Interviewer: The target is crossover junction endodeoxyribonuclease RusA: METVRLELPIPPLVNHYWRHITIKGTPRTLISARGRDFRKNVMQIVGDEKKALKIDSRVKVNVVVCPPDRRKRDIDGYLKALLDSLTHAGVWLDDEQVDSIYITRGEVVKGGKAVVEILPMEV

The starting nanobody, numbered sequentially along its chain, is: QVQLQESGGGLVQPGGSLRLSCAASGSISSFSSVGWYRQAPGKQRELVAAIYILDTILYADSVKGRFTISRDNAKNTVYLQMNSLKPEDTAVYYCTAYNMRRVKDYWGQGTQVTVSS

The predicted pose of the binder on its target:
């Protein structure tokens, strides 16, 4: 497969992506409003760039996350929203296909962003 | 502003070898990937070989086992060793680099490789 490259808005942190509620006495985990907005934005970008490729092979994912300010944020906190939204947008079939993740913090950028590069696993 | 300059192209007989070099005017360690594309007349530009983050190397199927990509960060240079050349390898070869932090591609002007009897 060829390399897939995406420039995305900054993902919400994992604690802002999910909501934990109770419906009729049963605990449920649902996507938050911020999570739904992020999924929508990612799906739009993936669709516009024709990158809903439904990759079915094992992949490596490289990420540069550029935060919107200098507030302290755990770097791994972006990953749940990022991987879930790429799966939802149809870039691959299931995020279980991701065998390697490399994530690094970039420079502060107004509004924040995430730059993503998807490679095949080396055979 | 980074500039890339290829060298080492030329005319070679089938079965021969060439080594392409790509000199960068800035540090190549700042790029998330460096590599080589080629374009034959009337065909689309295609990936030949690239080095990505953590030294992940990819080759086009058509060149696997014959071509070797490498880099020397101290010399800001990327190399492509091309062995067992075939007429089908005839193309203009372009050095490329990608800065993932800036979301910017850089391309050289190209060097001609011709494999002919």
């Amino acid at each position: 497969m060829e390399t897939v490259r995406l420039e995305l808005p900054i993902p919400p942190l994992v604690n802002h992506y999910w909501r934990h509620i109770t419906i009729k006495g049963t605990p449920r985990t649902l996507i938050s409003a911020r999570g739904r907005d992020f999924r929508k934005n990612v799906m739009q970008i993936v669709g516009d760039e024709k990158k809903a490729l439904k990759i079915d092979s094992r992949v490596k994912v490289n990420v540069v996350v550029c935060p919107p300010d200098r507030r302290k944020r755990d770097i791994d906190g972006y990953l749940k929203a990022l991987l879930d939204s790429l799966t939802h947008a149809g870039v691959w079939l299931d995020d279980e296909q991701v065998d390697s993740i490399y994530i690094t913090r970039g420079e502060v950028v107004k509004g924040g962003k995430a730059v993503v590069e998807i490679l095949p696993m080396e055979v | 502003q980074v500039q890339l300059q290829e060298s080492g192209g030329g005319l070679v007989q089938p079965g021969g070898s060439l080594r392409l070099s790509c000199a960068a005017s800035g540090s190549i360690s700042s790029f998330s990937s460096v590599g080589w594309y080629r374009q034959a007349p009337g065909k689309q530009r295609e990936l030949v070989a690239a080095i990505y983050i953590l030294d992940t190397i990819l080759y086009a199927d058509s060149v696997k086992g014959r071509f070797t990509i490498s880099r020397d960060n101290a010399k800001n240079t990327v190399y492509l060793q091309m062995n067992s050349l075939k007429p089908e390898d005839t193309a203009v070869y372009y050095c490329t680099a990608y800065n993932m932090r800036r979301v910017k591609d850089y391309w050289g002007q190209g060097t001609q490789v011709t494999v002919s009897s």

Designer: All structures and binding changes here come from a computational model that assesses predicted interfaces, not from measurements.

Interviewer: What does Y98F do, in the binder's CDR3?

Designer: Computed binding goes up, and the mutant becomes the parent sequence. Without its hydroxyl, the ring still lies against target R5 and now meets E117. Binder M100 gains contact with target Y102 and T104, and binder R101 forms a backbone hydrogen bond with target E107. Meanwhile, binder S33 and Y52 lose their hydrogen bonds to target R5 and T3, and Y52 leaves E117. The gain may come from CDR3 settling more closely.

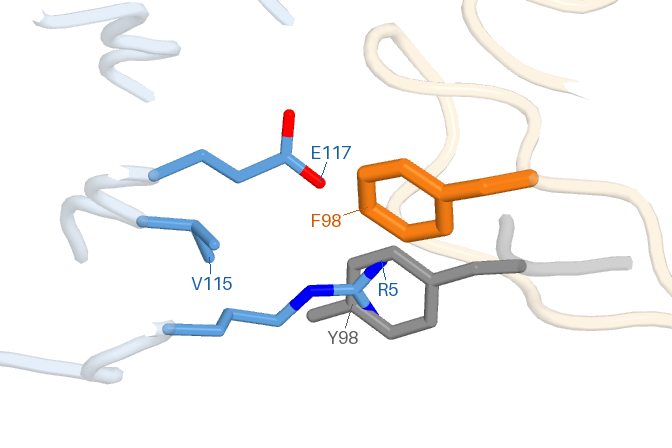
Y98F near target R5, V115 and E117, with the old side chain gray, the new one orange and target residues blue. Dashes in these pictures mark polar contacts in a single prediction; the text goes by what most predictions agree on, which may be fewer bonds.

Interviewer: And L58I, in CDR2?

Designer: The modelled interaction gets stronger, so this mutation joins Y98F in the parent sequence. Leucine rests on target P120 and V123; isoleucine keeps P120 and trades V123 for T3. Binder Y52 also regains target E117, and binder T56 meets target L119. Branching nearer the backbone may seat this stretch better.

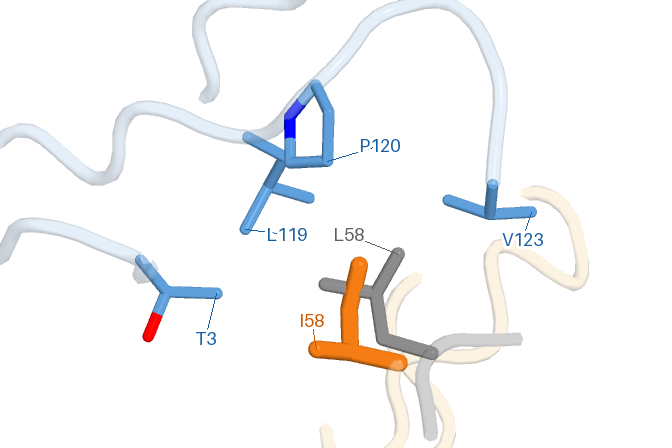
L58I beside target T3, L119, P120 and V123.

Interviewer: What about I57L, next door?

Designer: Computed binding is about the same, and I57 stays. Isoleucine only grazes target V123, and leucine makes no lasting contact, so this side chain probably contributes little to the interface.

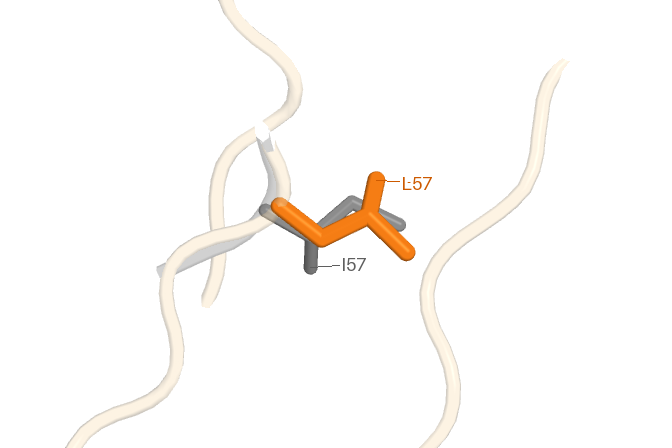
I57L, with no target residue close enough to be drawn.

Interviewer: How does I53V fare, also in CDR2?

Designer: It is predicted to bind more tightly and is carried forward in the parent sequence. Valine is a carbon shorter but keeps isoleucine's contacts with target N62 and Y102, while binder L54 gains contact with that same tyrosine. The smaller side chain may let the loop sit closer.

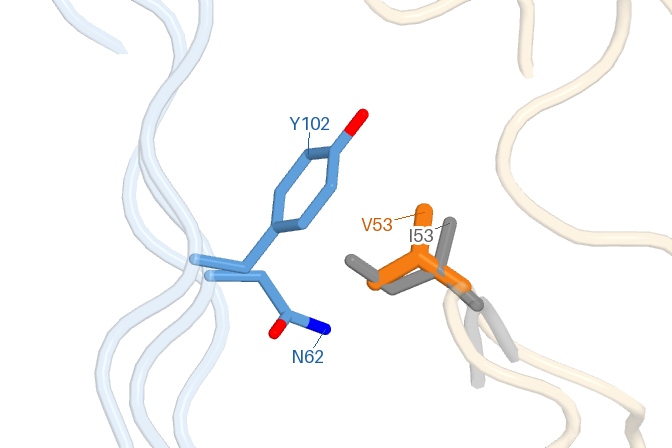
I53V beside target N62 and Y102.

Interviewer: Back in CDR3, what happens with R101A?

Designer: Computed binding drops sharply. The arginine lies against target G106 and hydrogen-bonds to the backbone of target R105. Alanine loses both, keeping only the backbone bond to E107, and binder M100 loses target Y102. A methyl group seems too small to support this part of the loop.

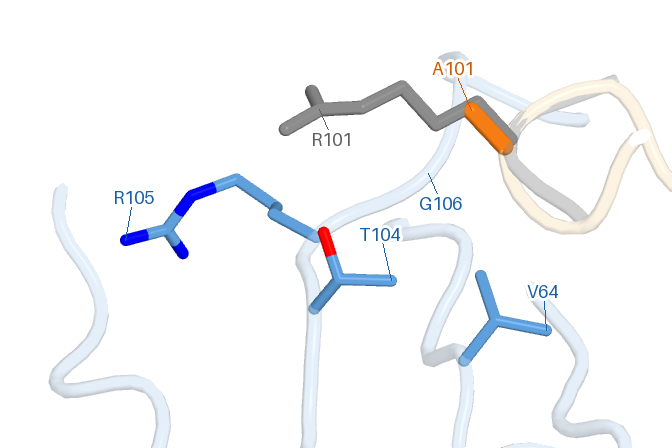
R101A near target V64, T104, R105 and G106.

Interviewer: What does T56V do in CDR2?

Designer: The modelled interaction gets much weaker. Threonine hydrogen-bonds to target K60 and touches L119. Valine has a similar shape but no hydroxyl, so it merely rests against K60. The L119 contact goes, as does binder V53's contact with target N62. The lysine appears to need a polar partner.

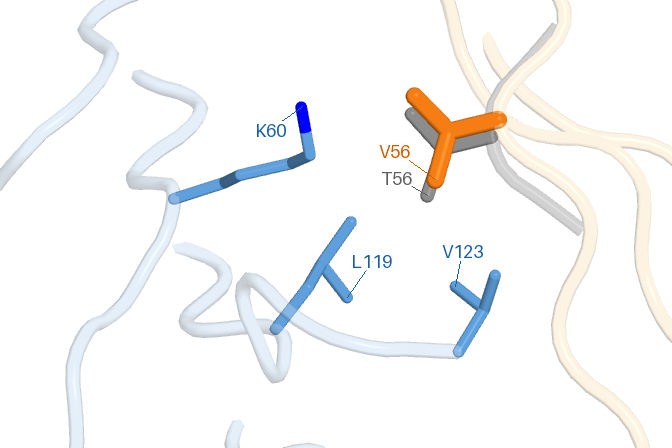
T56V near target K60, L119 and V123.

Interviewer: And R101Y?

Designer: Predicted binding hardly changes, so the parent sequence keeps arginine. Tyrosine gives up the hydrogen bond to target R105, but lies against G106 and E107 and preserves the backbone bond to E107. Taken with alanine, this suggests that a side chain large enough to cover the target's loop matters more than positive charge.

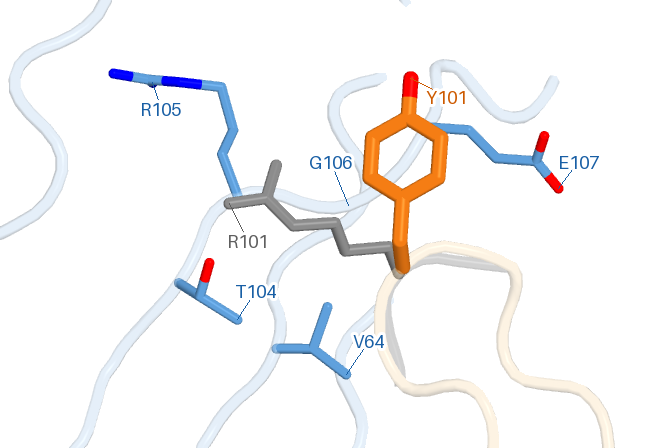
R101Y near target V64, T104, R105, G106 and E107.

Interviewer: In CDR1, what comes of S33A?

Designer: This mutant is predicted to bind more weakly. Serine only brushes target E117, alanine has no stable contact, and binder V53 loses target N62. The hydroxyl may help position the neighbouring loops, though so faint a contact explains little.

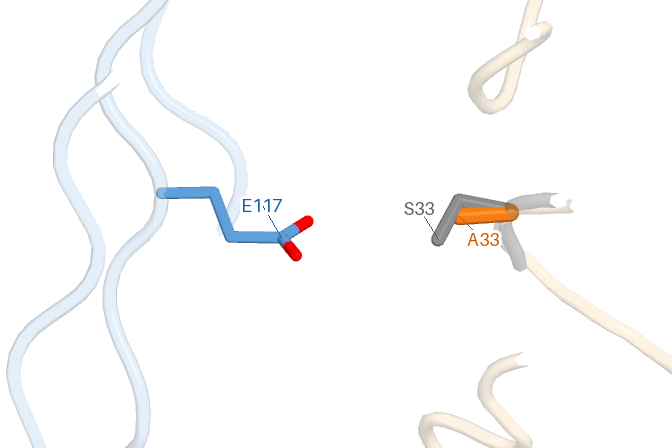
S33A beside target E117.

Interviewer: What about S33L?

Designer: Computed binding goes down a long way. Leucine just skims target R5 and E117, so the contacts don't account for the size of the drop. Since alanine also falls short, the site may prefer something both small and polar near those charged residues.

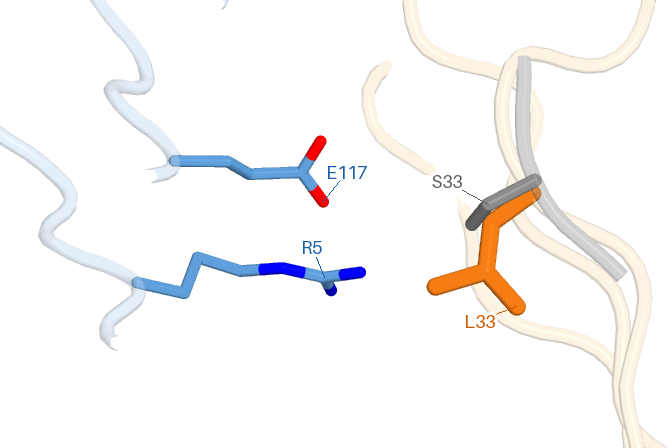
S33L beside target R5 and E117.

Interviewer: How does V53T compare with the parent sequence?

Designer: It is predicted to bind far more weakly. The model cannot place this mutant reliably, so its contacts are unknown. Threonine puts a hydroxyl where valine has a methyl group. As both valine and isoleucine fit against target N62 and Y102, I infer that this spot favours a nonpolar side chain.

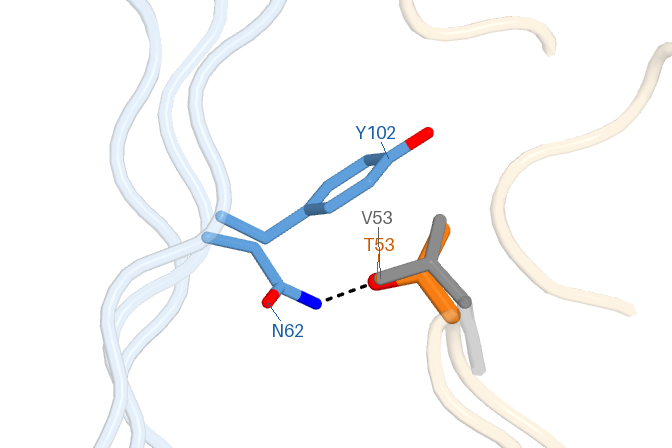
V53T near target N62 and Y102.

Interviewer: What is the effect of R102N, in the binder's CDR3?

Designer: The modelled interaction weakens. Arginine lies against target E107, which the shorter, neutral asparagine scarcely reaches, and binder M100 loses target Y102. Length and positive charge could both be useful beside that glutamate.

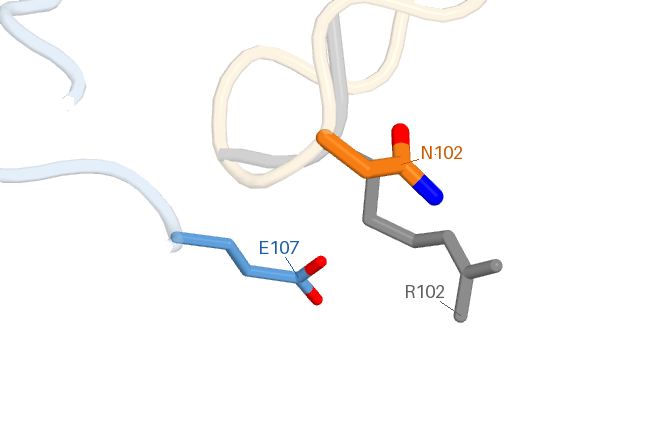
R102N beside target E107.

Interviewer: And V103A, one position along?

Designer: Computed binding goes down. Valine nestles against target K113 and V115, whereas alanine makes only glancing contact with those and with V64 and C66. Binder F98 picks up target V64, but binder R102 loses target E107. Alanine probably leaves this largely hydrophobic patch underfilled.

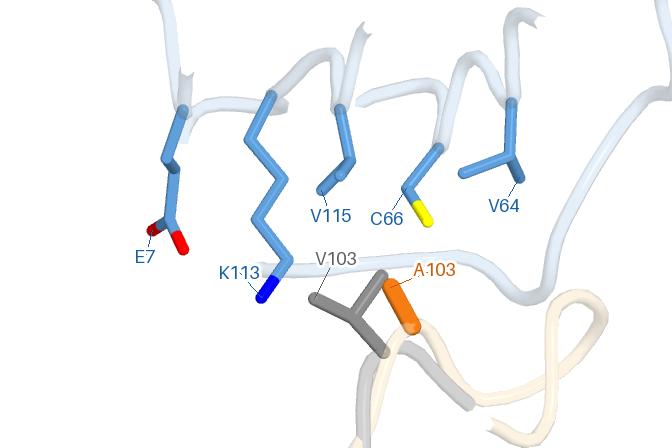
V103A near target E7, V64, C66, K113 and V115.

Interviewer: What does V103D do there?

Designer: Predicted binding is far weaker, and no dependable bound arrangement emerges. Aspartate might pair with target K113, but it would also put a charge against V115 and near the acidic E7. The cost of shedding water there plausibly outweighs any attraction.

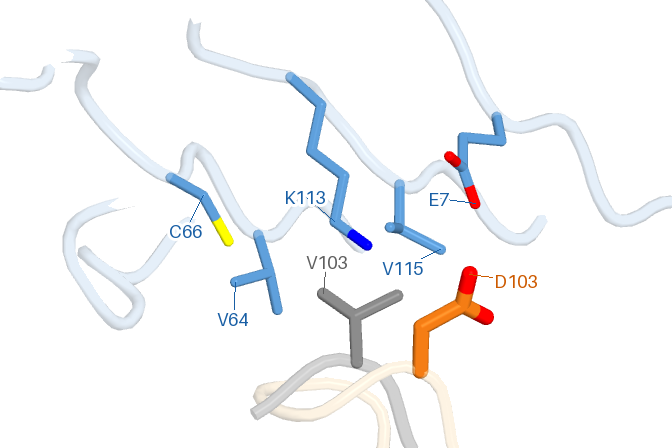
V103D near target E7, V64, C66, K113 and V115.

Interviewer: What happens with F98L?

Designer: The modelled interaction gets much weaker, with the binder's placement too uncertain to read contacts from. Phenylalanine offers target R5 a flat aromatic face, a common partner for arginine. Leucine is hydrophobic too, but lacks that face, which may be what matters.

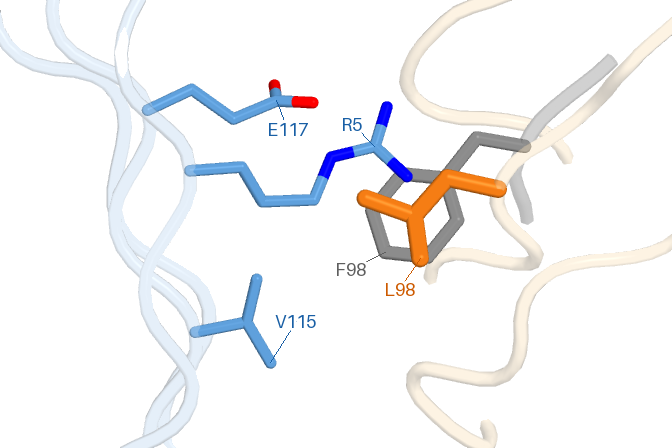
F98L near target R5, V115 and E117.

Interviewer: And F98V?

Designer: Again computed binding falls steeply, and the model settles on no trustworthy complex. Valine is shorter still and would struggle to reach target R5. With tyrosine and phenylalanine both making that contact, the pattern points to an aromatic ring, preferably without the hydroxyl.

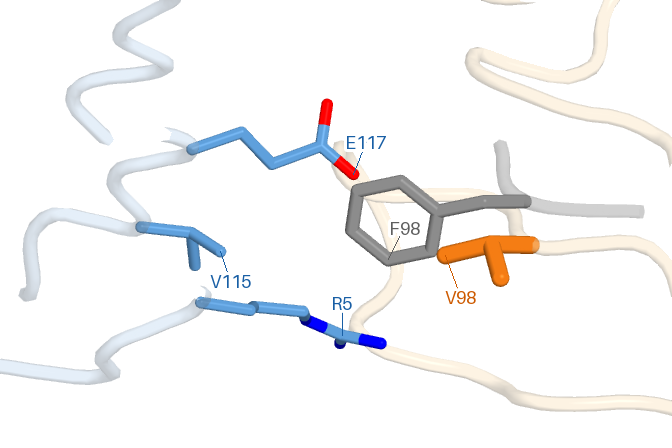
F98V near target R5, V115 and E117.

Interviewer: How does R102E fare?

Designer: It is predicted to bind more weakly. Glutamate replaces the arginine's contact with a negative charge close to target E107, and binder V53 loses target N62. Repulsion is likely, but neutral asparagine also does worse than arginine, so losing the original contact may explain much of the decline.

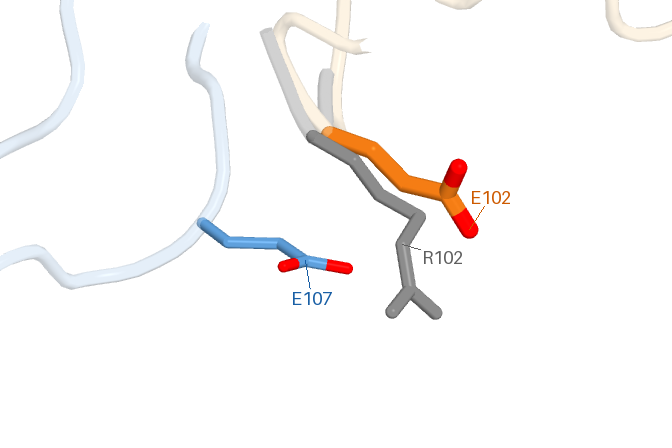
R102E beside target E107.

Interviewer: What about Y52N, in CDR2?

Designer: Computed binding goes down sharply, and the model gives no reliable picture of how this mutant sits. Tyrosine spans target E117 and L119. Asparagine is much smaller and presumably cannot cover that stretch of strand.

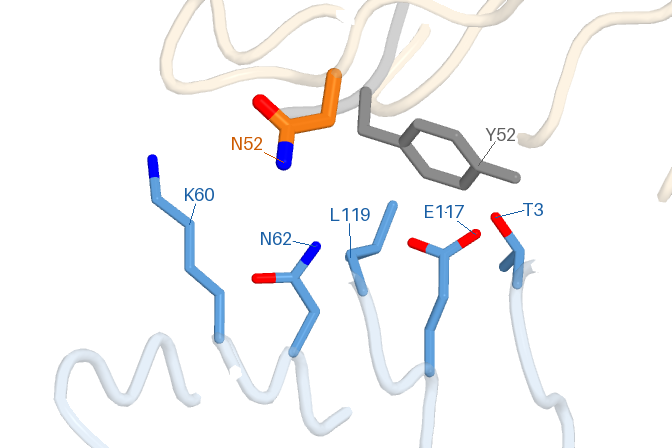
Y52N near target T3, K60, N62, E117 and L119.

Interviewer: Which design comes out best overall?

Designer: The one carrying I53V/L58I/Y98F. It is predicted to bind far more tightly than the starting nanobody, and the model is confident about its interface. Its sequence is: QVQLQESGGGLVQPGGSLRLSCAASGSISSFSSVGWYRQAPGKQRELVAAIYVLDTIIYADSVKGRFTISRDNAKNTVYLQMNSLKPEDTAVYYCTAFNMRRVKDYWGQGTQVTVSS

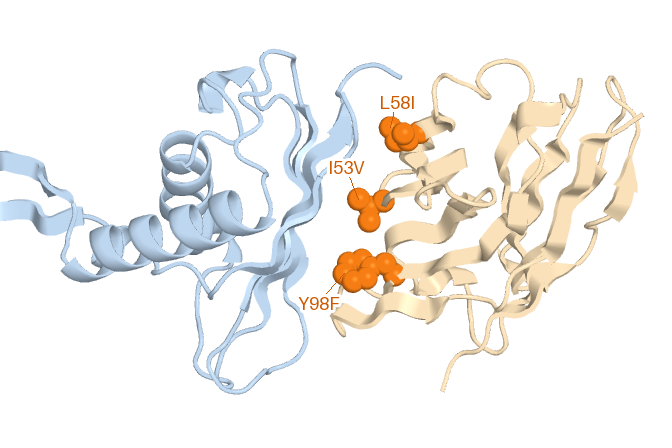
The final complex, with the target pale blue, the binder pale orange and side chains that differ from the start as orange spheres.

Interviewer: So what does this target want from a binder?

Designer: The predictions favour close packing by CDR2 and CDR3 across the target's strands and adjoining loops, with a few well-placed polar groups.

In CDR2, they favour tyrosine at binder position 52 over target E117 and L119, a compact nonpolar valine at 53 against N62 and Y102, threonine's hydroxyl at 56 for K60, and isoleucine at 58 against T3 and P120.

In CDR3, they favour phenylalanine at binder position 98 against target R5, a large side chain such as arginine or tyrosine at 101 over G106, arginine at 102 beside E107, and valine at 103 on K113 and V115. Binder L54 also touches target Y102, binder M100 spans target N62, V64, Y102 and T104, and binder D105 forms a salt bridge with target R5, though no mutant tests these side chains.

On the binder, the predictions argue against losing the ring at 52 or 98, shrinking 101 or 103 to alanine, and swapping the serine at 33 or threonine at 56 for a nonpolar residue. They also disfavour a hydroxyl at 53, asparagine at 102, and negative charge at 102 or 103.